Biochemist: A tryptophan sits in the site on our target, the bacterial Macro domain protein O-acetyl-ADP-ribose deacetylase.

The target sequence is: MAIHYVVGDATSPIGSGSKVIAHICNNQGYWGKGFVMALSKKWPFIRDEYKKWYYNNNDTFKLGAVLALPVGENILVANIIGQEGIYKDKEGNPPIRYDELKTGLFYLTDLICAMRTNMPTSVHMPRIGCGLAGGEWKIVEPIIESTLCEAGIEVYVYDLK

The starting 79-residue minibinder is: MTYREERKERRERLREFLKEKSKEFLEEAEEYPDEDEKPYLALIIGPDGVKAMKPNKGDDGLSPEEVPKLLLSFLEDPS

Structure prediction before any mutation:
């Protein structure tokens, strides 16, 4: 229903029940800076599966798509393809793609709603899309509200400090 | 068809897909005597639908026992 702001590490999500860690990925197979490094330090195979998805691309690796990977301890990692490359384009636009991030969050919402059983599921994330992807939280926050929160999913946003 | 009706249908199809894949996964897991070699499920969700994948089990550092149980716990509904 609401977004909860927490000081902490999104790769160690708080609370009980089933947890989803959501984060943004580029569409060019790069995994070298930002939040993805914290994920792959804890779960190295996430990077391997992202790379395999990119290199074995069969029309599924595209903006708006989501790769959901279980990592144990009732945690699912959602890799959302929400940025075009890793640099600003020739017109100076940042890599984030807000519409495709929203689409990915809708897909994640559908997955969570389809999987709901006896255990509540919460979503945990950094300030998704607002680091190297160049997004503005004032734009991203309403996207989260209109997707995850509107479906009754508790969302936790983590700042390291 | 409205946007809300499209989402409802998408969720229903996804739930049925997950039930079917969960059943297949349990049957396959019974064929693997070593927990380190049991398959697990990864999901790709996109505009063309949903796919279930069996990622390589090699040196990913993931507990093979935890992954299948986690996915299945999301799918099972004893109600």

How do they meet?

Structural biologist: All structures and binding outcomes here are computed, and none is measured. The binder's first strand pairs, through the backbones of Ile45 and Leu43, with target Val66 and Ala68, while binder Ile44 rests on that tryptophan, Trp53. The first helix covers target Asp110, Leu111 and Ala114, and the second reaches target Pro70 and Met115.

Biochemist: With that binder as the current lead, what about leucine in place of Ile44 and tyrosine in place of Ser73?

Structural biologist: The pair is predicted to be neutral. Leu44 keeps target Trp53 and adds Thr60, and Tyr73, on the second helix, meets target Asn74. Elsewhere, some packing on target Asp110 and Lys62 disappears.

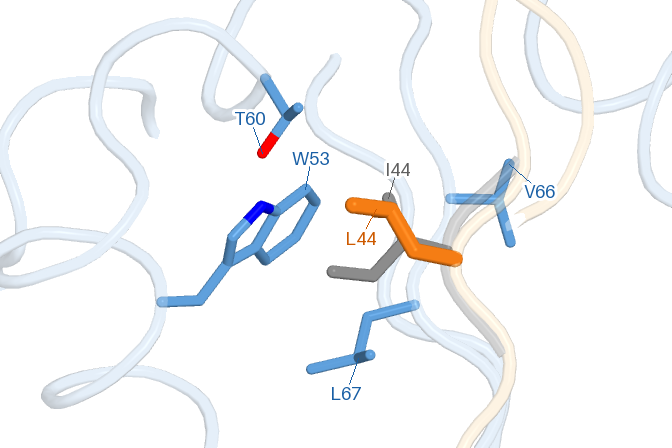
Leucine (orange) in place of Ile44 (gray), with target Trp53 and Thr60 (blue). Each close-up shows one of several predicted models, with close polar atoms joined by dashes; the description keeps to bonds found in a majority of the models.

Biochemist: And glutamine in place of Asn56, with isoleucine in place of Leu62?

Structural biologist: By the score, these loop replacements change little. Gln56 makes a backbone hydrogen bond to target Glu49, and position 62 trades target Val71 for Gly72.

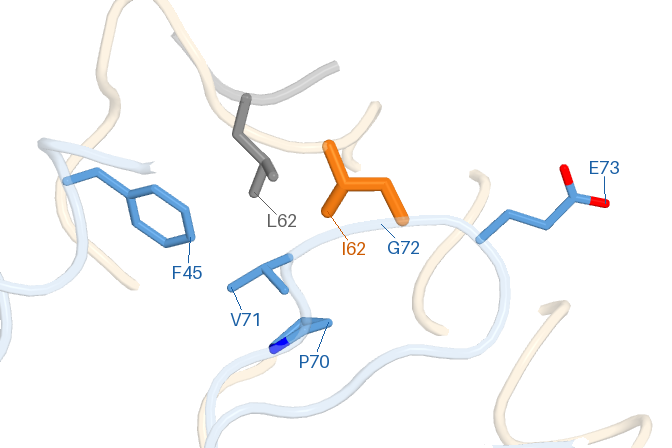
Isoleucine in place of Leu62, with target Val71 and Gly72.

Biochemist: What of glutamine in place of Arg7, glutamate in place of Leu18 and isoleucine in place of Pro78?

Structural biologist: That variant is computed to be unfavorable, and cannot be placed reliably on the target. Leu18, on the first helix, lay against target Leu111. Burying a charge there may be costly, though no replacement is isolated.

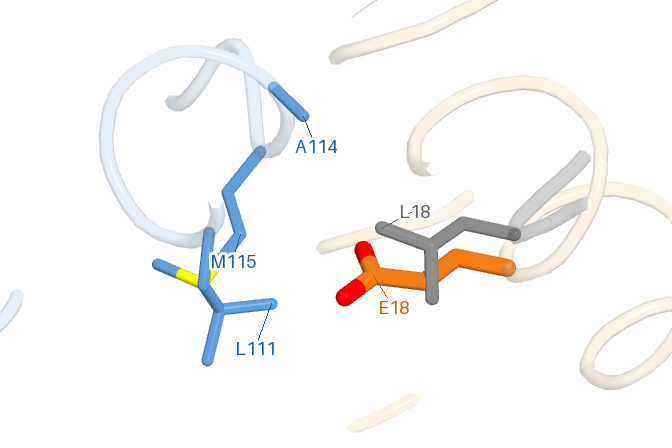
Glutamate in place of Leu18, with target Leu111 and Met115.

Biochemist: Threonine in place of Gly46, glutamate in place of Pro47 and tryptophan in place of Phe74?

Structural biologist: Together they are predicted to be neutral, despite new contacts. Just past the first strand, Thr46 meets target Thr60 and Glu47 forms a salt bridge with target Lys62. Trp74 spans target Met115 and now Leu76.

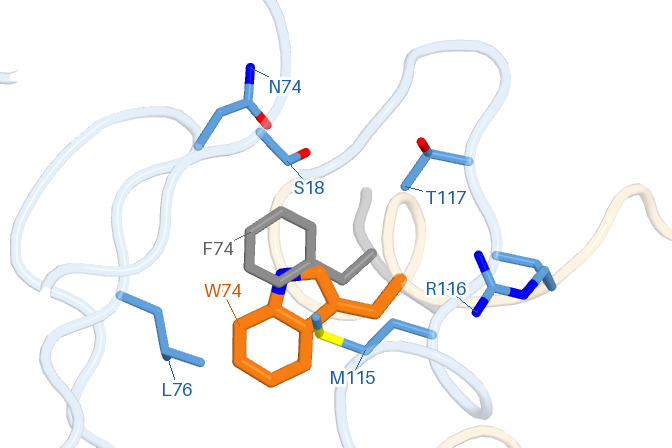
Tryptophan in place of Phe74, with target Leu76 and Met115.

Biochemist: Suppose tryptophan in place of Phe74 comes with glutamine in place of Asp48.

Structural biologist: Binding is about as likely, by the model. Trp74 touches more of the target, while loop position 48 exchanges its salt bridge with target Lys62 for a hydrogen bond to target Asp59's backbone. The effects may cancel.

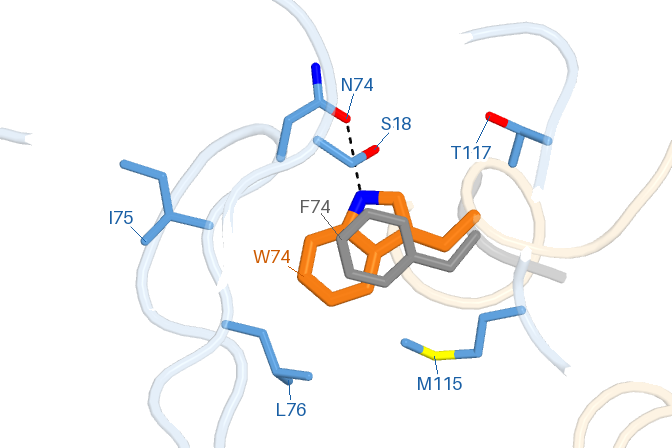
Tryptophan in place of Phe74, with target Asn74, Leu76 and Met115.

Biochemist: How about leucine in place of both Tyr40 and Phe74, with isoleucine in place of Val67?

Structural biologist: This variant is level by the score. Leu74 still reaches target Met115, and positions 40 and 67 have little target contact before or after.

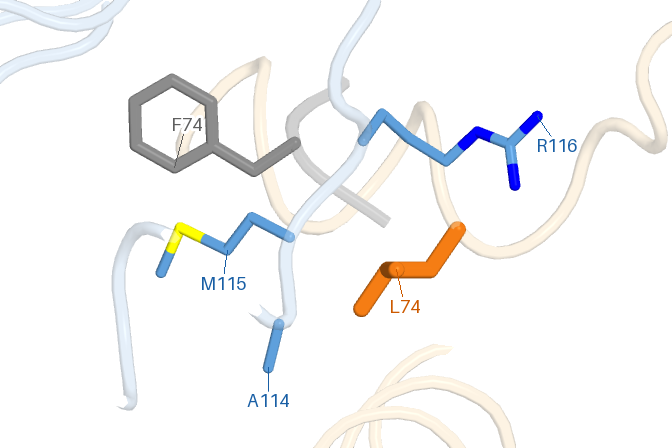
Leucine in place of Phe74, old binder overlaid on the new pose, with target Met115.

Biochemist: Glutamate in place of Tyr3, lysine in place of Arg15 and valine in place of Asp77?

Structural biologist: The prediction is neutral. The first helix gives up Tyr3's contact with target Phe106 and Arg15's with target Ala114, suggesting neither is essential. Position 77 stays clear of the target.

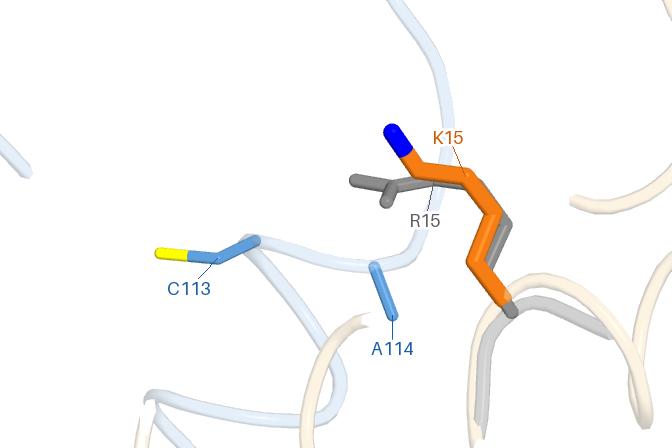
Lysine in place of Arg15, with target Cys113 and Ala114.

Biochemist: What about glutamate in place of Arg15, methionine in place of Leu18 and phenylalanine in place of Pro78?

Structural biologist: Predicted binding hardly moves. Glu15 pairs with oppositely charged target Arg116, which Phe78 only grazes, and flexible Met18 extends from target Leu111 to Ala114 and Met115. Extra contacts need not bring an advantage.

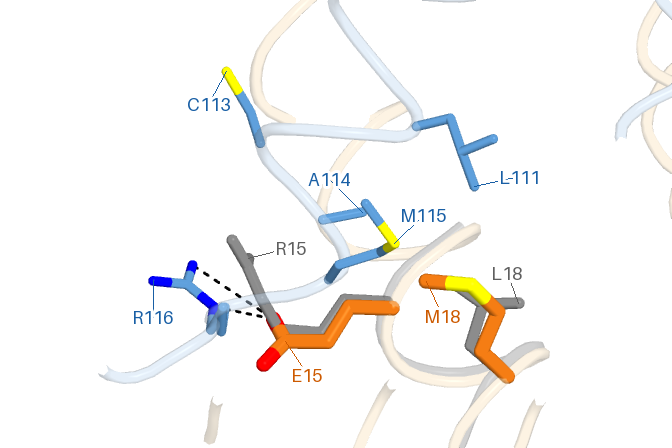
Glutamate in place of Arg15 and methionine in place of Leu18, with target Leu111 and Arg116.

Biochemist: Methionine in place of Leu14, serine in place of Ile45 and threonine in place of Asp77?

Structural biologist: They are computed to be neutral. Met14 keeps leucine's partners, and Thr77 finds none. Ser45 preserves the strand pairing, a backbone interaction, and adds a hydrogen bond to target Tyr107's backbone.

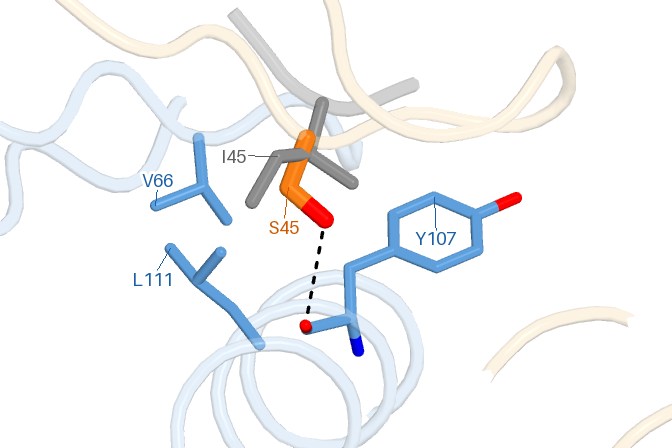
Serine in place of Ile45, with target Val66 and Tyr107.

Biochemist: And isoleucine in place of Leu43, with glutamate in place of Asp48?

Structural biologist: This is predicted to strengthen binding, and becomes the current lead. Ile43 loses target Leu111 but stays paired with Ala68. The longer Glu48 lies along target Lys62 while keeping the salt bridge. That reach, or isoleucine's preference for strands, could be responsible.

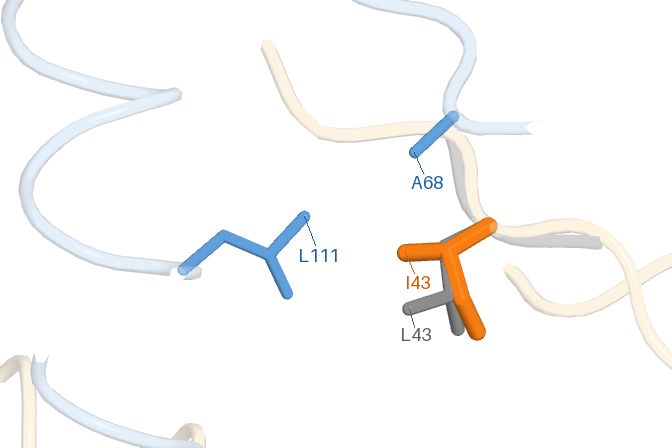
Isoleucine in place of Leu43, with target Ala68 and Leu111.

Biochemist: From there, phenylalanine in place of Leu41 and tryptophan in place of Ile43?

Structural biologist: The variant is less likely to bind, by the model, and its placement is uncertain. Two bulky rings may crowd the strand pairing at target Ala68.

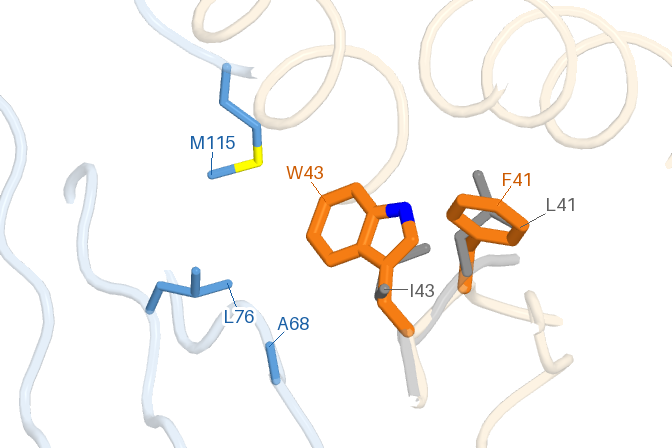
Tryptophan in place of Ile43 and phenylalanine in place of Leu41, with target Ala68 and Leu76.

Biochemist: Threonine in place of Ile44, leucine in place of Gly46 and lysine in place of Leu62?

Structural biologist: These are predicted to be strongly deleterious, and no dependable arrangement emerges. Ile44 covered target Trp53, and Leu62 touched target Gly72. Lost hydrophobic packing or crowding at position 46 might explain it.

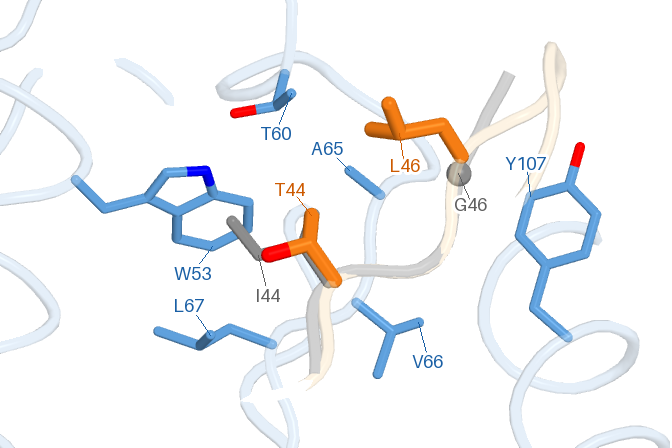
Threonine in place of Ile44 and leucine in place of Gly46, with target Trp53 and Ala65.

Biochemist: What about valine in place of Gly46 and serine in place of Met53?

Structural biologist: That is inferior by the score. Val46 gains target Thr60, while the second strand loses Met53's faint contacts. Glycine's flexibility may suit the loop, but similarly branched threonine was tolerated in other company, so the cause is unsettled.

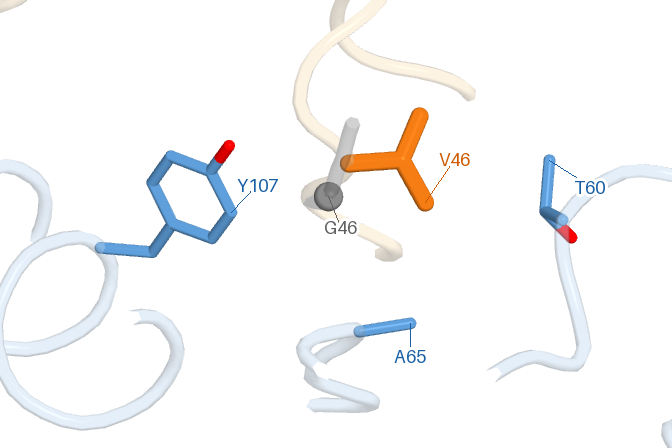
Valine in place of Gly46, with target Thr60, Ala65 and Tyr107.

Biochemist: Phenylalanine in place of Ile44, asparagine in place of Asp60 and methionine in place of Leu75?

Structural biologist: The computed effect is neutral. Phe44 keeps a hydrophobic face on target Trp53 and adds Leu67, while the other two replacements let go of target Pro44 and Met115.

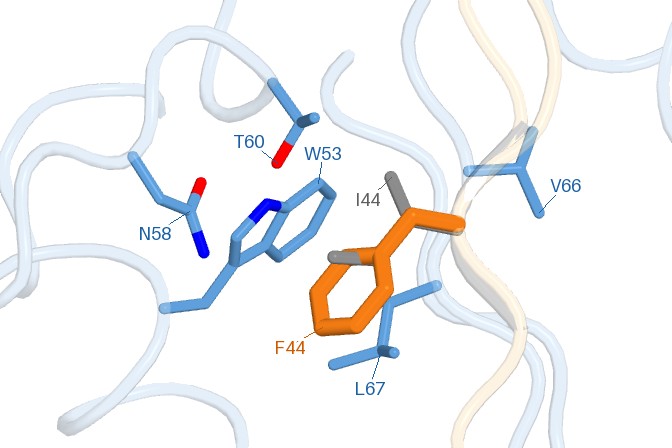
Phenylalanine in place of Ile44, with target Trp53 and Leu67.

Biochemist: And serine in place of Pro39, glutamate in place of Pro47 and tryptophan in place of Phe74?

Structural biologist: This variant is predicted to strengthen binding greatly, and becomes the current lead. Glu47 trades proline's packing for a salt bridge with target Lys62 and a backbone hydrogen bond to target Tyr107. The broader Trp74 keeps target Asn74 and Met115, leaves Thr117, and adds Ser18, Ile75 and Leu76. Yet both replacements were neutral earlier alongside Thr46. Retaining Gly46, having Ile43 and Glu48, or loosening a loop with Ser39, itself off the interface, could make the difference.

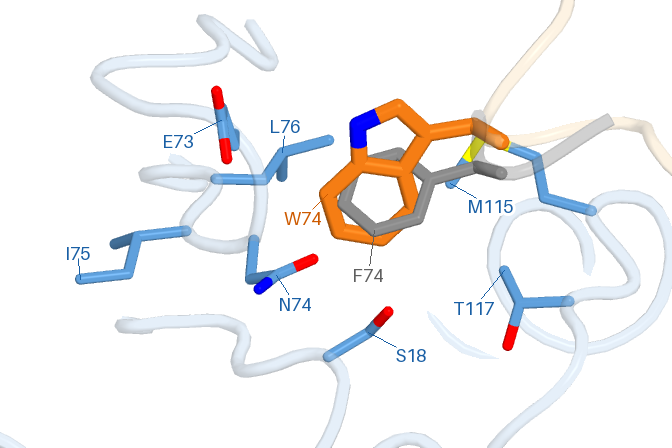
Tryptophan in place of Phe74, with target Ser18, Ile75, Leu76 and Met115.

Biochemist: Valine in place of both Tyr40 and Ile45, with phenylalanine in place of Ile43?

Structural biologist: By the score, it is far inferior. All three positions keep their partners, although Leu41 slips off target Pro70 and Glu48 stops packing against target Asp59. The contacts hardly explain so large a drop.

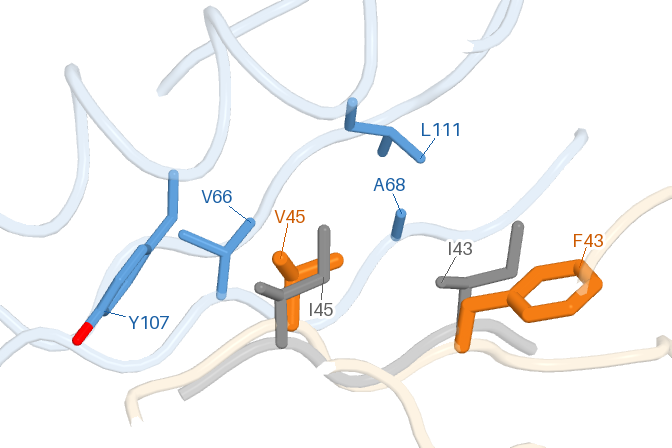
Valine in place of Ile45 and phenylalanine in place of Ile43, with target Val66 and Ala68.

Biochemist: What of proline in place of Tyr40 and threonine in place of Asp60?

Structural biologist: They are computed to be highly unfavorable. Contact with target Phe45 passes from binder position 40 to 60, and Leu41 and Leu70 both lose target Pro70. Proline's rigid backbone may distort its loop.

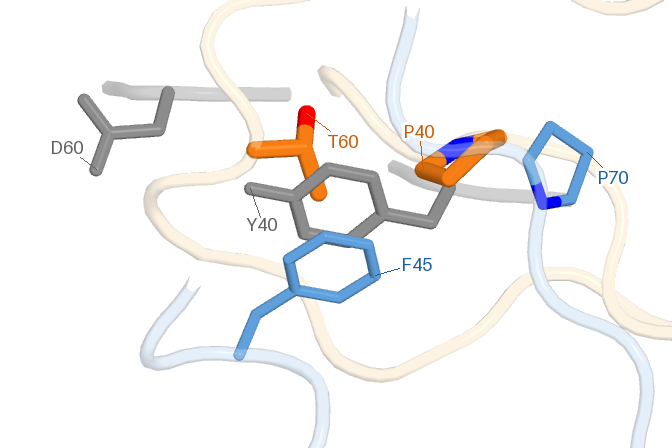
Proline in place of Tyr40 and threonine in place of Asp60, with target Phe45 and Pro70.

Biochemist: And valine in place of both Leu70 and Asp77?

Structural biologist: That is predicted to weaken binding. Val70 still touches target Pro70, perhaps less snugly with its shorter side chain, and position 77 no longer brushes target Arg116 or Asn118.

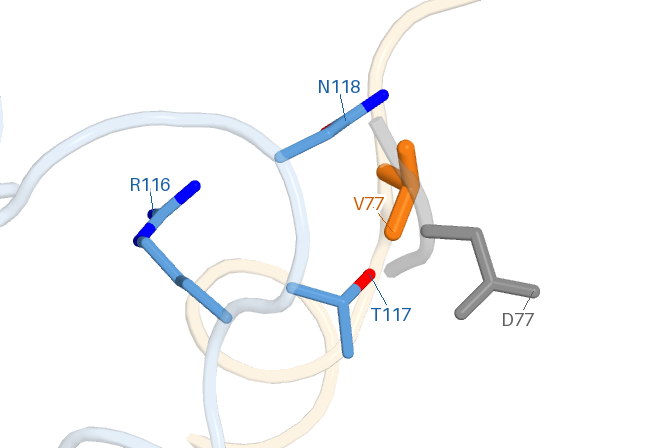
Valine in place of Asp77, with target Arg116, Thr117 and Asn118.

Biochemist: Which design comes out best overall?

Structural biologist: The one carrying Ser39, Ile43, Glu47, Glu48 and Trp74. It is far superior to the start by the score, with a confidently predicted interface.

Its sequence is: MTYREERKERRERLREFLKEKSKEFLEEAEEYPDEDEKSYLAIIIGEEGVKAMKPNKGDDGLSPEEVPKLLLSWLEDPS

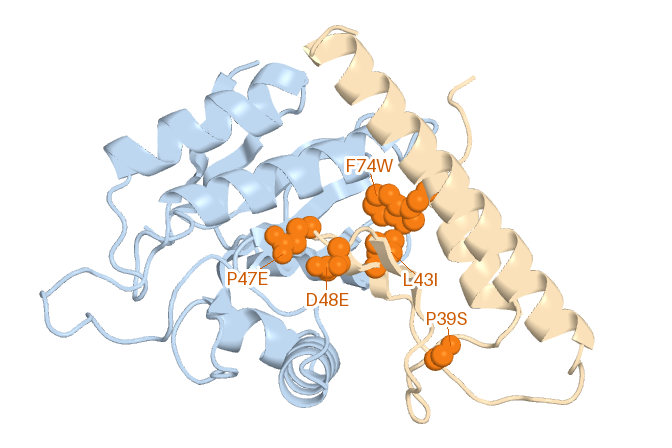
The final complex, target pale blue and binder pale orange, with side chains changed from the start as orange spheres.

Biochemist: So what does this target want from a binder?

Structural biologist: The predictions favor a strand paired with target Val66 and Ala68, with isoleucines at binder positions 43 and 45 and a hydrophobic residue at 44 over target Trp53. Glutamates at 47 and 48 meet target Lys62, and tryptophan at 74 covers the patch around target Leu76 and Met115, though their gains appear only in combinations. Binder Arg10 and Arg11 pair with target Asp110, Leu14 covers target Leu111, Tyr40 meets target Phe45, and Leu41 and Leu70 rest on target Pro70.

The predictions disfavor variants with aromatic rings at binder position 43, a charge at 18, threonine at 44, or leucine or valine at 46. In the best design, they also disfavor variants that shrink Tyr40 or Leu70. Each of those replacements came with others, so its individual cost remains an inference.